How does a nanobody cover an oily cluster of phenylalanines while also satisfying the charged side chains and exposed backbone beside it? This site on a polyhydroxyalkanoic acid system protein from Gammaproteobacteria poses that problem. Every structure and binding outcome here is computed, and none is measured.

Target sequence: MSQISVERSHSLGLETARAKVGALAEKLTRDYGVECRWEGDTLQFSRTGVDGRIEVGEDKVRVDATLGFFFSALSSQIEHEIEKKLDKALQA

Starting nanobody: QVQLVESGGGLVQAGGSLRLSCAASGSIYSDPIMGWYRQAPGKERELVAAITYLGIPFYADSVKGRFTISRDNAKNTVYLQMNSLKPEDTAVYYCNFEQRITVGGRRVDVLYWGKGTPVTVSS

Here is the predicted structure of the unmutated complex.
């Protein structure tokens, strides 16, 4: 199984960053069938073939994910997509 | 338990086409991923293509543009259309089915393998 870890700094503050990550979570649920659940300021996400979390802090957001059999073979592509979605979510 | 029945392999000349099918039956839950791995003699198995229940496809770089994966969810069947076949595509093609199940209160992903269907591409 492959592991992905992506971290980004931000200047949004915790409340705004959490709202932005929440909006991303709603889109992931709608578009990809990902189940999302908050535990404090950490968003847990899962579906067949991927489990992970998004930890939201005052000036950083970190994504950690574990990939299943199919997605492990595509880990570079999946990591690139995670980076893109996180960068987009944290802009404005 | 899930059983996988593959079909559509065989012998074909370079530049030709084949269509593989794989039907899944048994205890099927929501959101399975289906796809294909292949293994040539003396080589490790490699991903060919995968497709999610929502129909989102993924391809290995070596087959992009030549192979198309699709699925029919009503039949729990995945298809692999292989066009512009090359001798290096010669392998045993294995259907794969990955789903999430609950065992003892834990959610785990389980992978099932078909028996494999040989594909030979001659020059």
């Amino acid at each position: 199984m492959s592991q992905i870890s992506v971290e980004r700094s931000h200047s949004l503050g915790l409340e705004t960053a959490r709202a932005k990550v929440g909006a991303l979570a709603e889109k992931l649920t709608r578009d990809y069938g990902v189940e999302c659940r908050w535990e404090g300021d950490t968003l847990q996400f899962s579906r067949t073939g991927v489990d992970g979390r998004i930890e939201v802090g005052e000036d950083k957001v970190r994504v950690d994910a574990t990939l299943g059999f199919f997605f492990s073979a595509l880990s570079s592509q999946i990591e690139h997509e995670i980076e893109k979605k996180l960068d987009k979510a944290l802009q404005a | 338990q899930v059983q996988l029945v593959e079909s559509g392999g065989g012998l074909v000349q370079a530049g030709g086409s084949l269509r593989l099918s794989c039907a899944a039956s048994g205890s099927i839950y929501s959101d399975p991923i289906m796809g294909w791995y292949r293994q040539a003699p003396g080589k490790e198995r490699e991903l060919v293509a995968a497709i999610t229940y929502l129909g989102i496809p993924f391809y290995a770089d070596s087959v992009k543009g030549r192979f198309t994966i699709s699925r029919d969810n009503a039949k729990n069947t995945v298809y692999l259309q292989m066009n512009s076949l090359k001798p290096e595509d010669t392998a045993v093609y294995y259907c794969n089915f990955e789903q999430r199940i609950t065992v003892g209160g834990r959610r785990v992903d389980v992978l099932y393998w078909g028996k494999g269907t040989p594909v030979t591409v001659s020059s």

Numbering is sequential along each chain and follows no antibody scheme. At the start, binder Ile33, Tyr37, Leu47, Ala50, Phe58, Asn96, Glu98 and Leu111 surround the hydrophobic patch of target Phe69, Phe70, Phe71 and Leu74. Binder Asp31, Arg100 and Arg107 form salt bridges with target Arg47, Asp51 and Glu35, respectively. Each candidate carries replacements made in the incumbent, the best binder so far, and is compared with it.

What follows from isoleucine in place of Ser30, a CDR1 residue that only grazes target Thr48?

Result: Predicted binding is essentially unchanged, and the starting design remains the incumbent. Ile30 finds no lasting contact, so its added hydrophobic surface probably has nothing to cover.

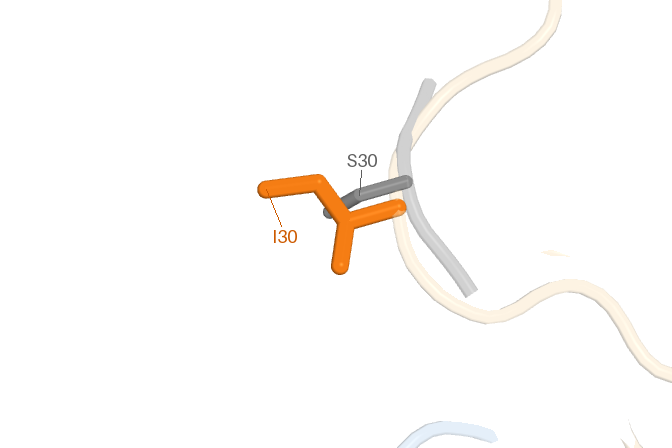
Isoleucine (orange) in place of Ser30 (gray), with no target residue (blue in other close-ups) near enough to draw. Throughout, dashed lines are the polar contacts of just the one model drawn; a bond that most other predictions lack is treated as absent in the text.

Binder Ile33, in CDR1, rests against target Thr48, Phe70 and Phe71. How does tyrosine fare in its place?

Result: The candidate ranks far worse. Tyr33 keeps those neighbors and hydrogen-bonds to the backbone of target Thr48, but binder Tyr37 and Leu47 lose their packing against target Phe70. The larger ring may wedge the framework away from the patch.

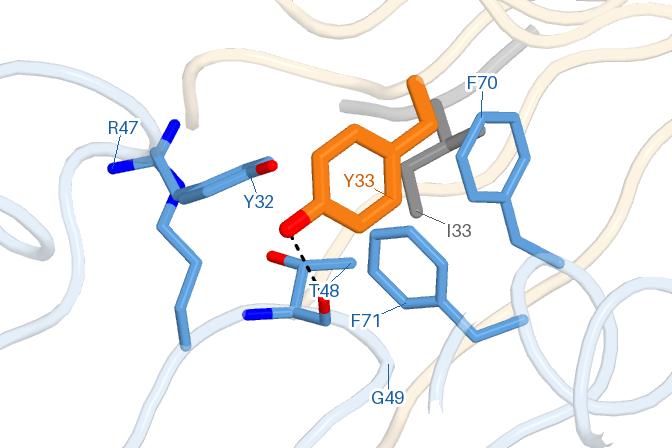
Tyrosine in place of Ile33, with target Thr48, Phe70 and Phe71.

What happens with leucine in place of Phe58 and glutamine in place of Arg100? The CDR2 phenylalanine covers target Phe71 and Leu74. The CDR3 arginine lies along target Arg47 and Thr48, bonds to the former's backbone and pairs with target Asp51.

Result: The modelled interface deteriorates. Leu58 no longer reaches target Phe71, while Gln100 makes backbone hydrogen bonds but lacks the salt bridge. Either loss could be responsible.

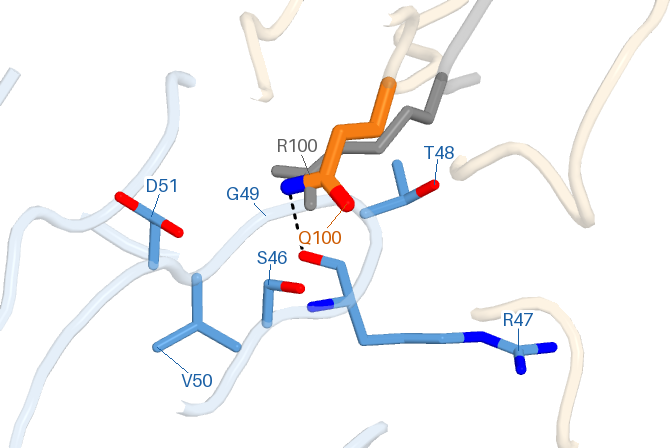
Glutamine in place of Arg100, with target Arg47, Thr48 and Asp51.

In CDR1, Ile33 meets target Thr48, Phe70 and Phe71, and Gly35 just brushes target Phe70. What comes of arginine in place of Ile33 with methionine in place of Gly35?

Result: The calculation strongly disfavors the pair and finds no reliable binding arrangement. Charge and extra bulk beside the aromatic patch are plausible causes, though their effects cannot be separated.

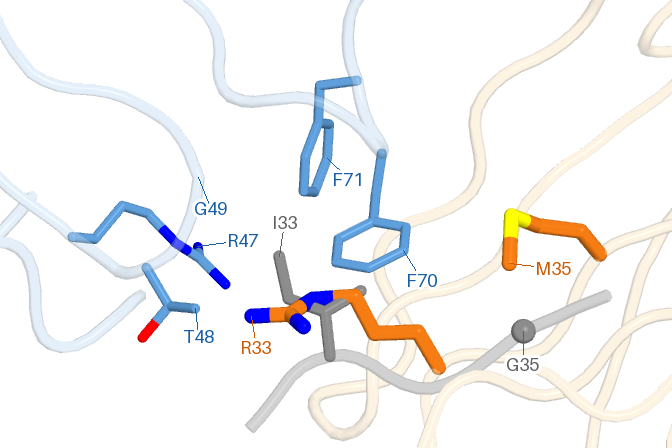
Arginine in place of Ile33 and methionine in place of Gly35, with target Thr48, Phe70 and Phe71.

Thr52 of CDR2 makes only glancing contact with target Arg47 and Phe71. What does asparagine do in its place?

Result: Predicted binding is reduced. Asn52 hydrogen-bonds to the backbone of target Tyr32, but binder Leu54 leaves that residue, and binder Glu98 and Arg100 lose packing against target Thr48 and Arg47, respectively. The new bond seems not to repay the disturbed packing.

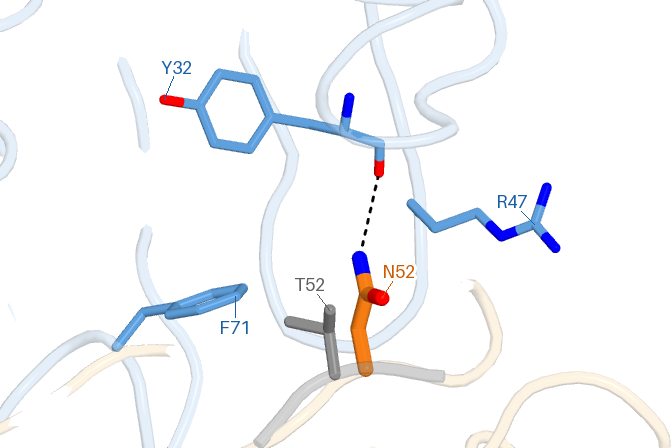
Asparagine in place of Thr52, with target Tyr32, Arg47 and Phe71.

In CDR3, Gln99 skims target Thr48 and Arg107 pairs with target Glu35. How does a candidate rank with asparagine in place of Gln99 and phenylalanine in place of Arg107?

Result: It ranks worse. Asn99 remains marginal, and Phe107 loses the salt bridge without finding another partner. A nonpolar ring may suit this acidic edge poorly, although the shorter side chain at 99 could also contribute.

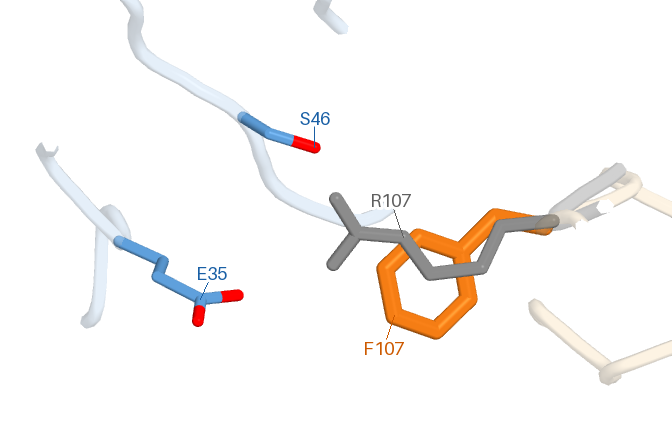
Phenylalanine in place of Arg107, with target Glu35 and Ser46.

What is the effect of arginine in place of both Leu54, which leans on target Tyr32 from CDR2, and Asn96, which meets target Phe70 from CDR3?

Result: The calculation disfavors this candidate. Arg54 lies against target Tyr32 and Gly33 and bonds to the backbone of target Arg30, while Arg96 contacts target Phe69 and Phe70. Stripping water from a charged group beside those rings may cost more than the added contacts return.

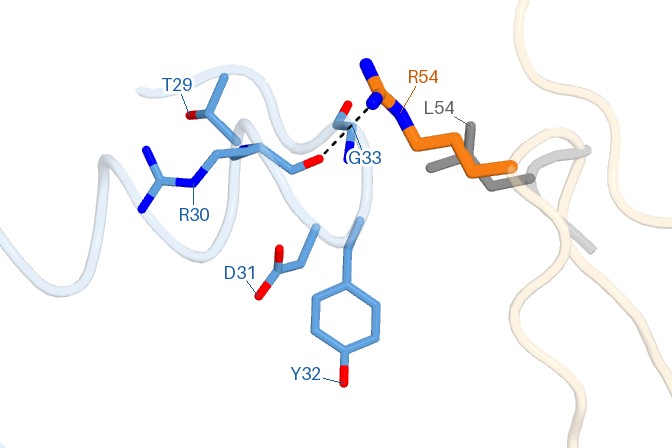
Arginine in place of Leu54, with target Arg30, Tyr32 and Gly33.

CDR3 residues Asn96 and Leu111 sit against target Phe70 and Phe69, respectively. What follows from histidine in place of Asn96 and glycine in place of Leu111?

Result: The modelled interface deteriorates. His96 touches both rings, but Gly111 has no persistent contact. Removing the leucine's hydrophobic cover is a likely cost, though neither replacement is tested alone.

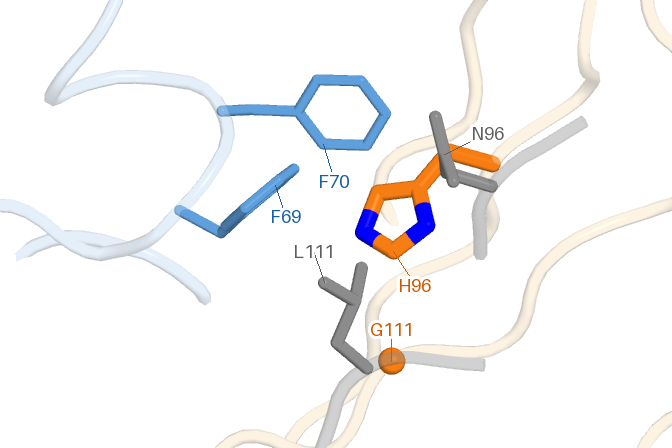
Histidine in place of Asn96 and glycine in place of Leu111, with target Phe69 and Phe70.

Binder Asp31, in CDR1, pairs with target Arg47 and makes a backbone hydrogen bond to target Thr48, while Ile56 of CDR2 rests on target Tyr32. What about asparagine in place of Asp31 and histidine in place of Ile56?

Result: Predicted binding is improved, and both replacements enter the incumbent. Asn31 trades the salt bridge for hydrogen bonds to target Arg47 and the backbone of target Gly33, and its own backbone bonds to target Arg47 and Thr48. His56 keeps the packing on target Tyr32 and adds a hydrogen bond to it. The backbone of binder Tyr59 also bonds to target Gln77. Richer hydrogen bonding may explain the gain, but neither replacement can claim it alone.

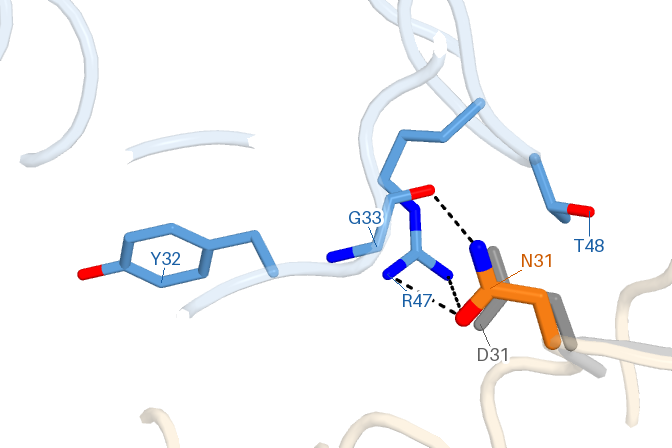
Asparagine in place of binder Asp31, with target Gly33, Arg47 and Thr48.

How does lysine fare in place of Gly35, the CDR1 residue in faint contact with target Phe70?

Result: It ranks far worse, and the complex cannot be modelled with confidence. As with the earlier methionine, there is probably too little room for a long side chain, and lysine also brings charge to the hydrophobic patch.

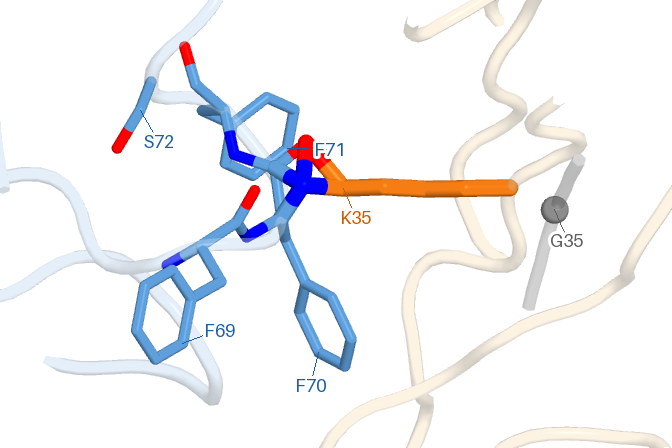
Lysine in place of Gly35, with target Phe69, Phe70 and Phe71.

Binder Arg107 forms a salt bridge with target Glu35. What does lysine do in its place?

Result: The ranking is about the same, and the incumbent keeps arginine. Lys107 makes the same bridge, suggesting that either flexible, positive side chain serves here.

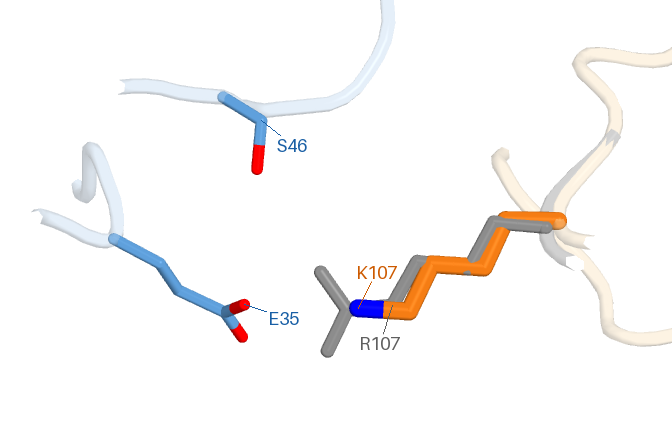
Lysine in place of Arg107, with target Glu35 and Ser46.

What happens with tryptophan in place of Pro32, a CDR1 residue that scarcely reaches target Arg47?

Result: The calculation favors this candidate, which becomes the incumbent. Trp32 itself still only grazes target Arg47. Binder Asn31 gains a hydrogen bond to target Thr48 while losing its side-chain bonds to target Gly33 and Arg47, and binder Glu98 loses packing against target Phe69. These contacts do not explain the gain.

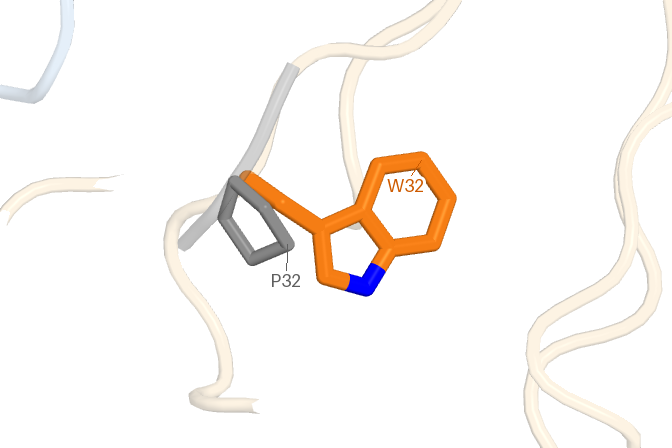
Tryptophan in place of Pro32, with no target residue near enough to draw.

What is the effect of histidine in place of Arg107, the salt-bridge partner of target Glu35?

Result: Predicted binding is roughly unchanged, so arginine stays. His107 has only slight contact with target Glu35. The bridge therefore looks dispensable, and its loss alone is unlikely to explain the earlier Phe107 candidate.

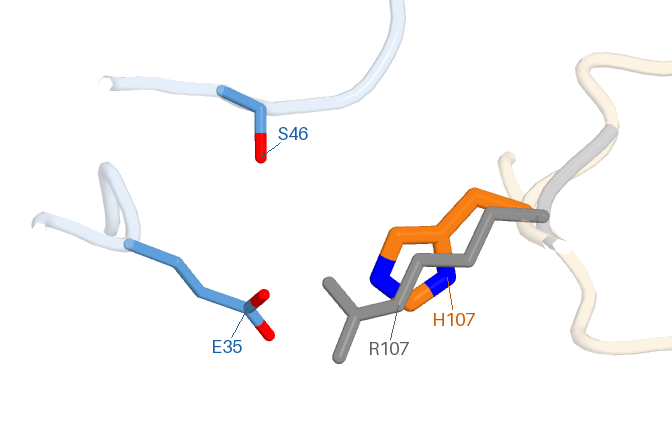
Histidine in place of Arg107, with target Glu35 and Ser46.

Binder His56 rests on target Tyr32, while binder Arg100 packs and hydrogen-bonds along target Arg47 and Thr48 and pairs with target Asp51. What comes of tyrosine in place of each?

Result: The modelled interface deteriorates sharply. Tyr56 still meets target Tyr32, but Tyr100 retains only packing against target Thr48. Binder Asn31, Leu54 and Tyr59 also lose contacts. The missing salt bridge and hydrogen bonds at 100 are a likely cause, though Tyr56 may share the blame.

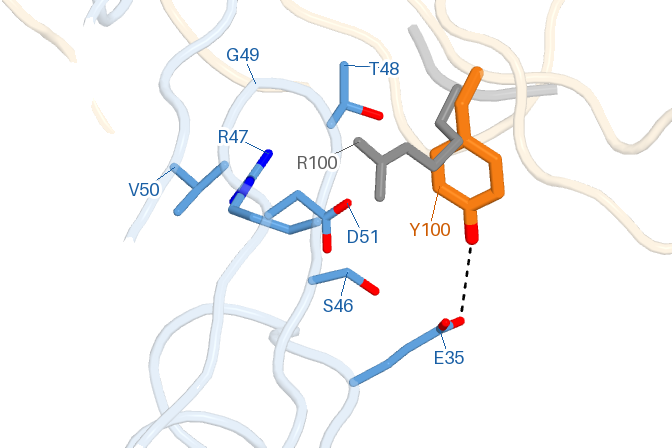
Tyrosine in place of Arg100, with target Arg47, Thr48 and Asp51.

Leu111 of CDR3 lies against target Phe69. How does threonine fare in its place?

Result: Predicted binding is reduced. Thr111 hardly reaches the ring, and no other contact changes. This single replacement suggests that leucine's length and nonpolar surface matter.

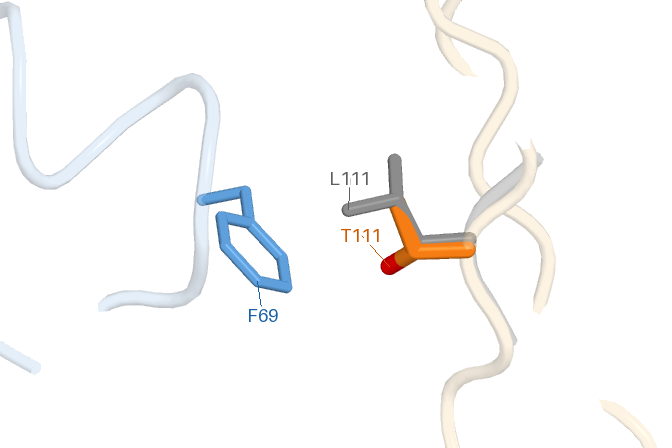
Threonine in place of Leu111, with target Phe69.

What follows from arginine in place of Tyr59 together with tyrosine in place of Arg100? The backbone of Tyr59, in CDR2, bonds to target Gln77, and binder Arg100 engages target Arg47, Thr48 and Asp51.

Result: The candidate ranks far worse. Arg59 holds no stable contact. Tyr100 lies along target Arg47 and Thr48, keeps the backbone bond to the latter and hydrogen-bonds to target Glu35, but cannot form the bridge to target Asp51. Both Tyr100 candidates share that loss, which implicates it without isolating it.

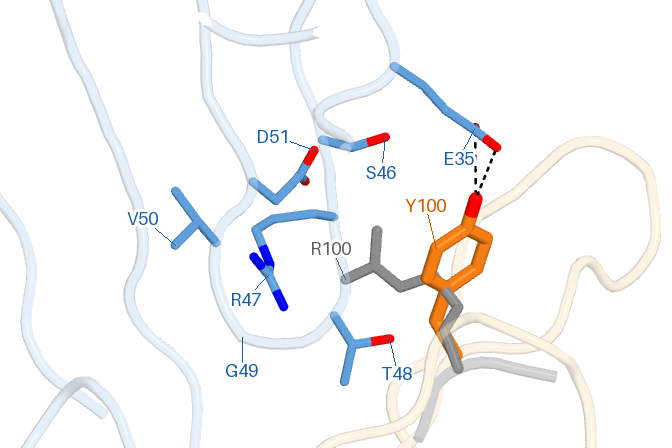
Tyrosine in place of Arg100, with target Glu35, Arg47, Thr48 and Asp51.

What does lysine do in place of Arg100, which runs along target Arg47 and Thr48 and pairs with target Asp51?

Result: The ranking holds about level, and the incumbent stands. Lys100 preserves the packing, the backbone bond to target Thr48 and the salt bridge, though not the bond to the backbone of target Arg47. Set beside glutamine and tyrosine, it suggests that positive charge on a long side chain is the key feature.

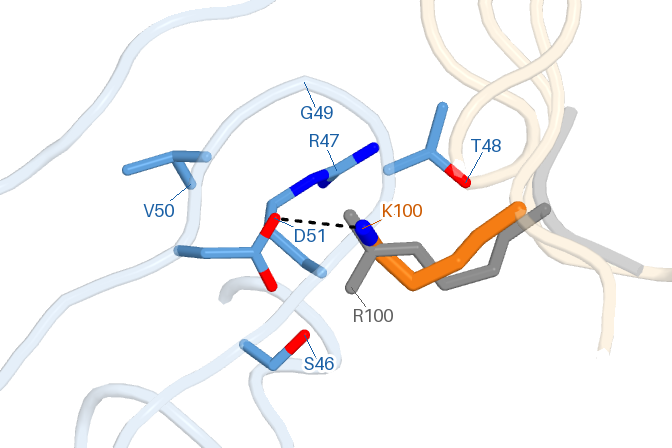
Lysine in place of Arg100, with target Arg47, Thr48 and Asp51.

And what of lysine in place of both Arg100, the partner of target Asp51, and Leu111, which covers target Phe69?

Result: Predicted binding is greatly reduced. Lys100 keeps the salt bridge, and Lys111 still lies against target Phe69. Because Lys100 alone makes little difference, the loss points to Lys111, probably because its charge is poorly accommodated beside the hydrophobic patch.

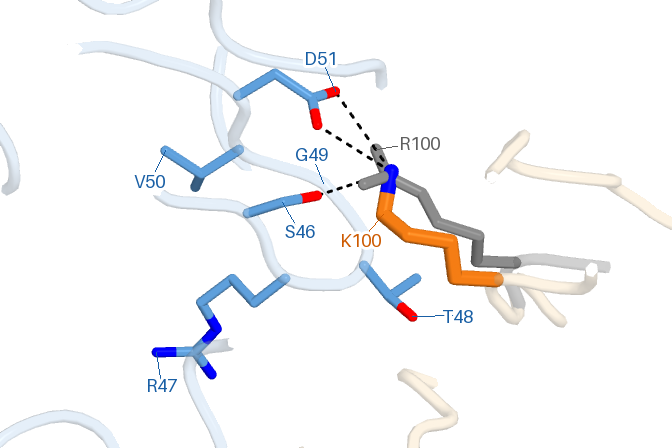
Lysine in place of Arg100, with the target stretch from Ser46 to Asp51.

Binder His56 and Leu111 contact target Tyr32 and Phe69, respectively. How does a candidate rank with isoleucine back in place of His56 and asparagine in place of Leu111?

Result: It ranks worse, although both new residues keep those contacts. A polar amide is probably a poorer cover for phenylalanine than leucine is, in line with the other replacements at 111, but the reversal at 56 may also count.

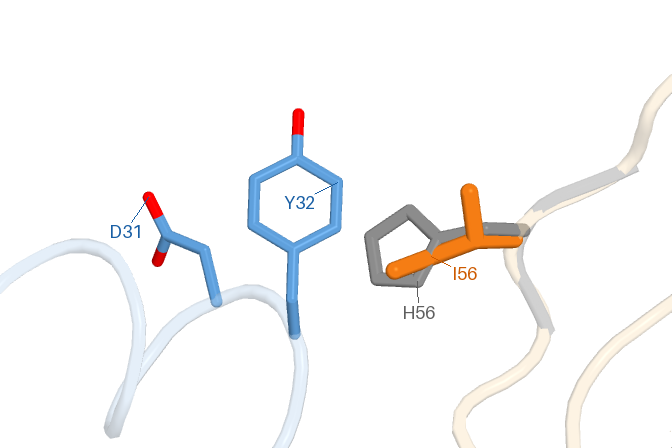
Isoleucine in place of His56, with target Asp31 and Tyr32.

The best design overall carries asparagine in place of Asp31, tryptophan in place of Pro32 and histidine in place of Ile56. It ranks better than the start, and its interface is predicted with confidence.

Final nanobody: QVQLVESGGGLVQAGGSLRLSCAASGSIYSNWIMGWYRQAPGKERELVAAITYLGHPFYADSVKGRFTISRDNAKNTVYLQMNSLKPEDTAVYYCNFEQRITVGGRRVDVLYWGKGTPVTVSS

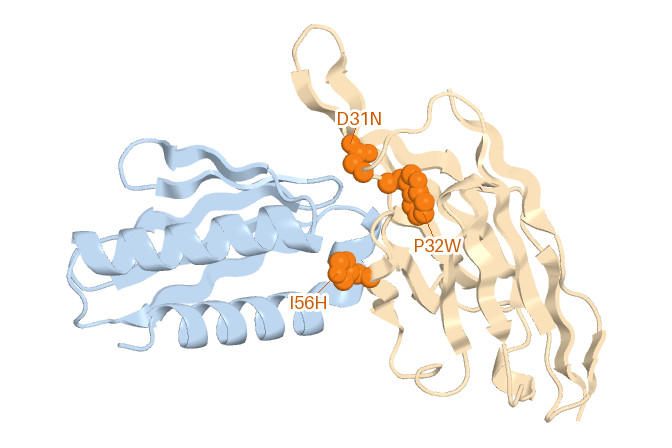
The whole final complex, with the target pale blue, the binder pale orange and the side chains that differ from the start as orange spheres.

The predictions favor a close-fitting cover for target Phe69, Phe70, Phe71 and Leu74. Binder Ile33, Tyr37, Leu47, Ala50, Phe58, Leu111 and Trp113 supply its aliphatic and aromatic surface, with Asn96 and Glu98 alongside. Binder position 33 does best with isoleucine, 35 with glycine and 111 with leucine. Added bulk at 33 or 35 is disfavored, as is a short or polar residue at 111 and every candidate that brings a new positive charge against these rings.

On the polar side, the predictions favor arginine or lysine at binder position 100 to reach target Asp51, along with backbone hydrogen bonds around target Arg47 and Thr48. Binder Asn31 and His56 are favored as a pair, the first bonding to that same stretch and the second resting on target Tyr32. Binder Trp32 is favored for reasons the contacts leave open. Binder position 30 tolerates isoleucine, and 107 tolerates lysine or histidine. Gaining a hydrogen bond at the expense of existing packing, as with binder Tyr33 or Asn52, is a trade the predictions disfavor.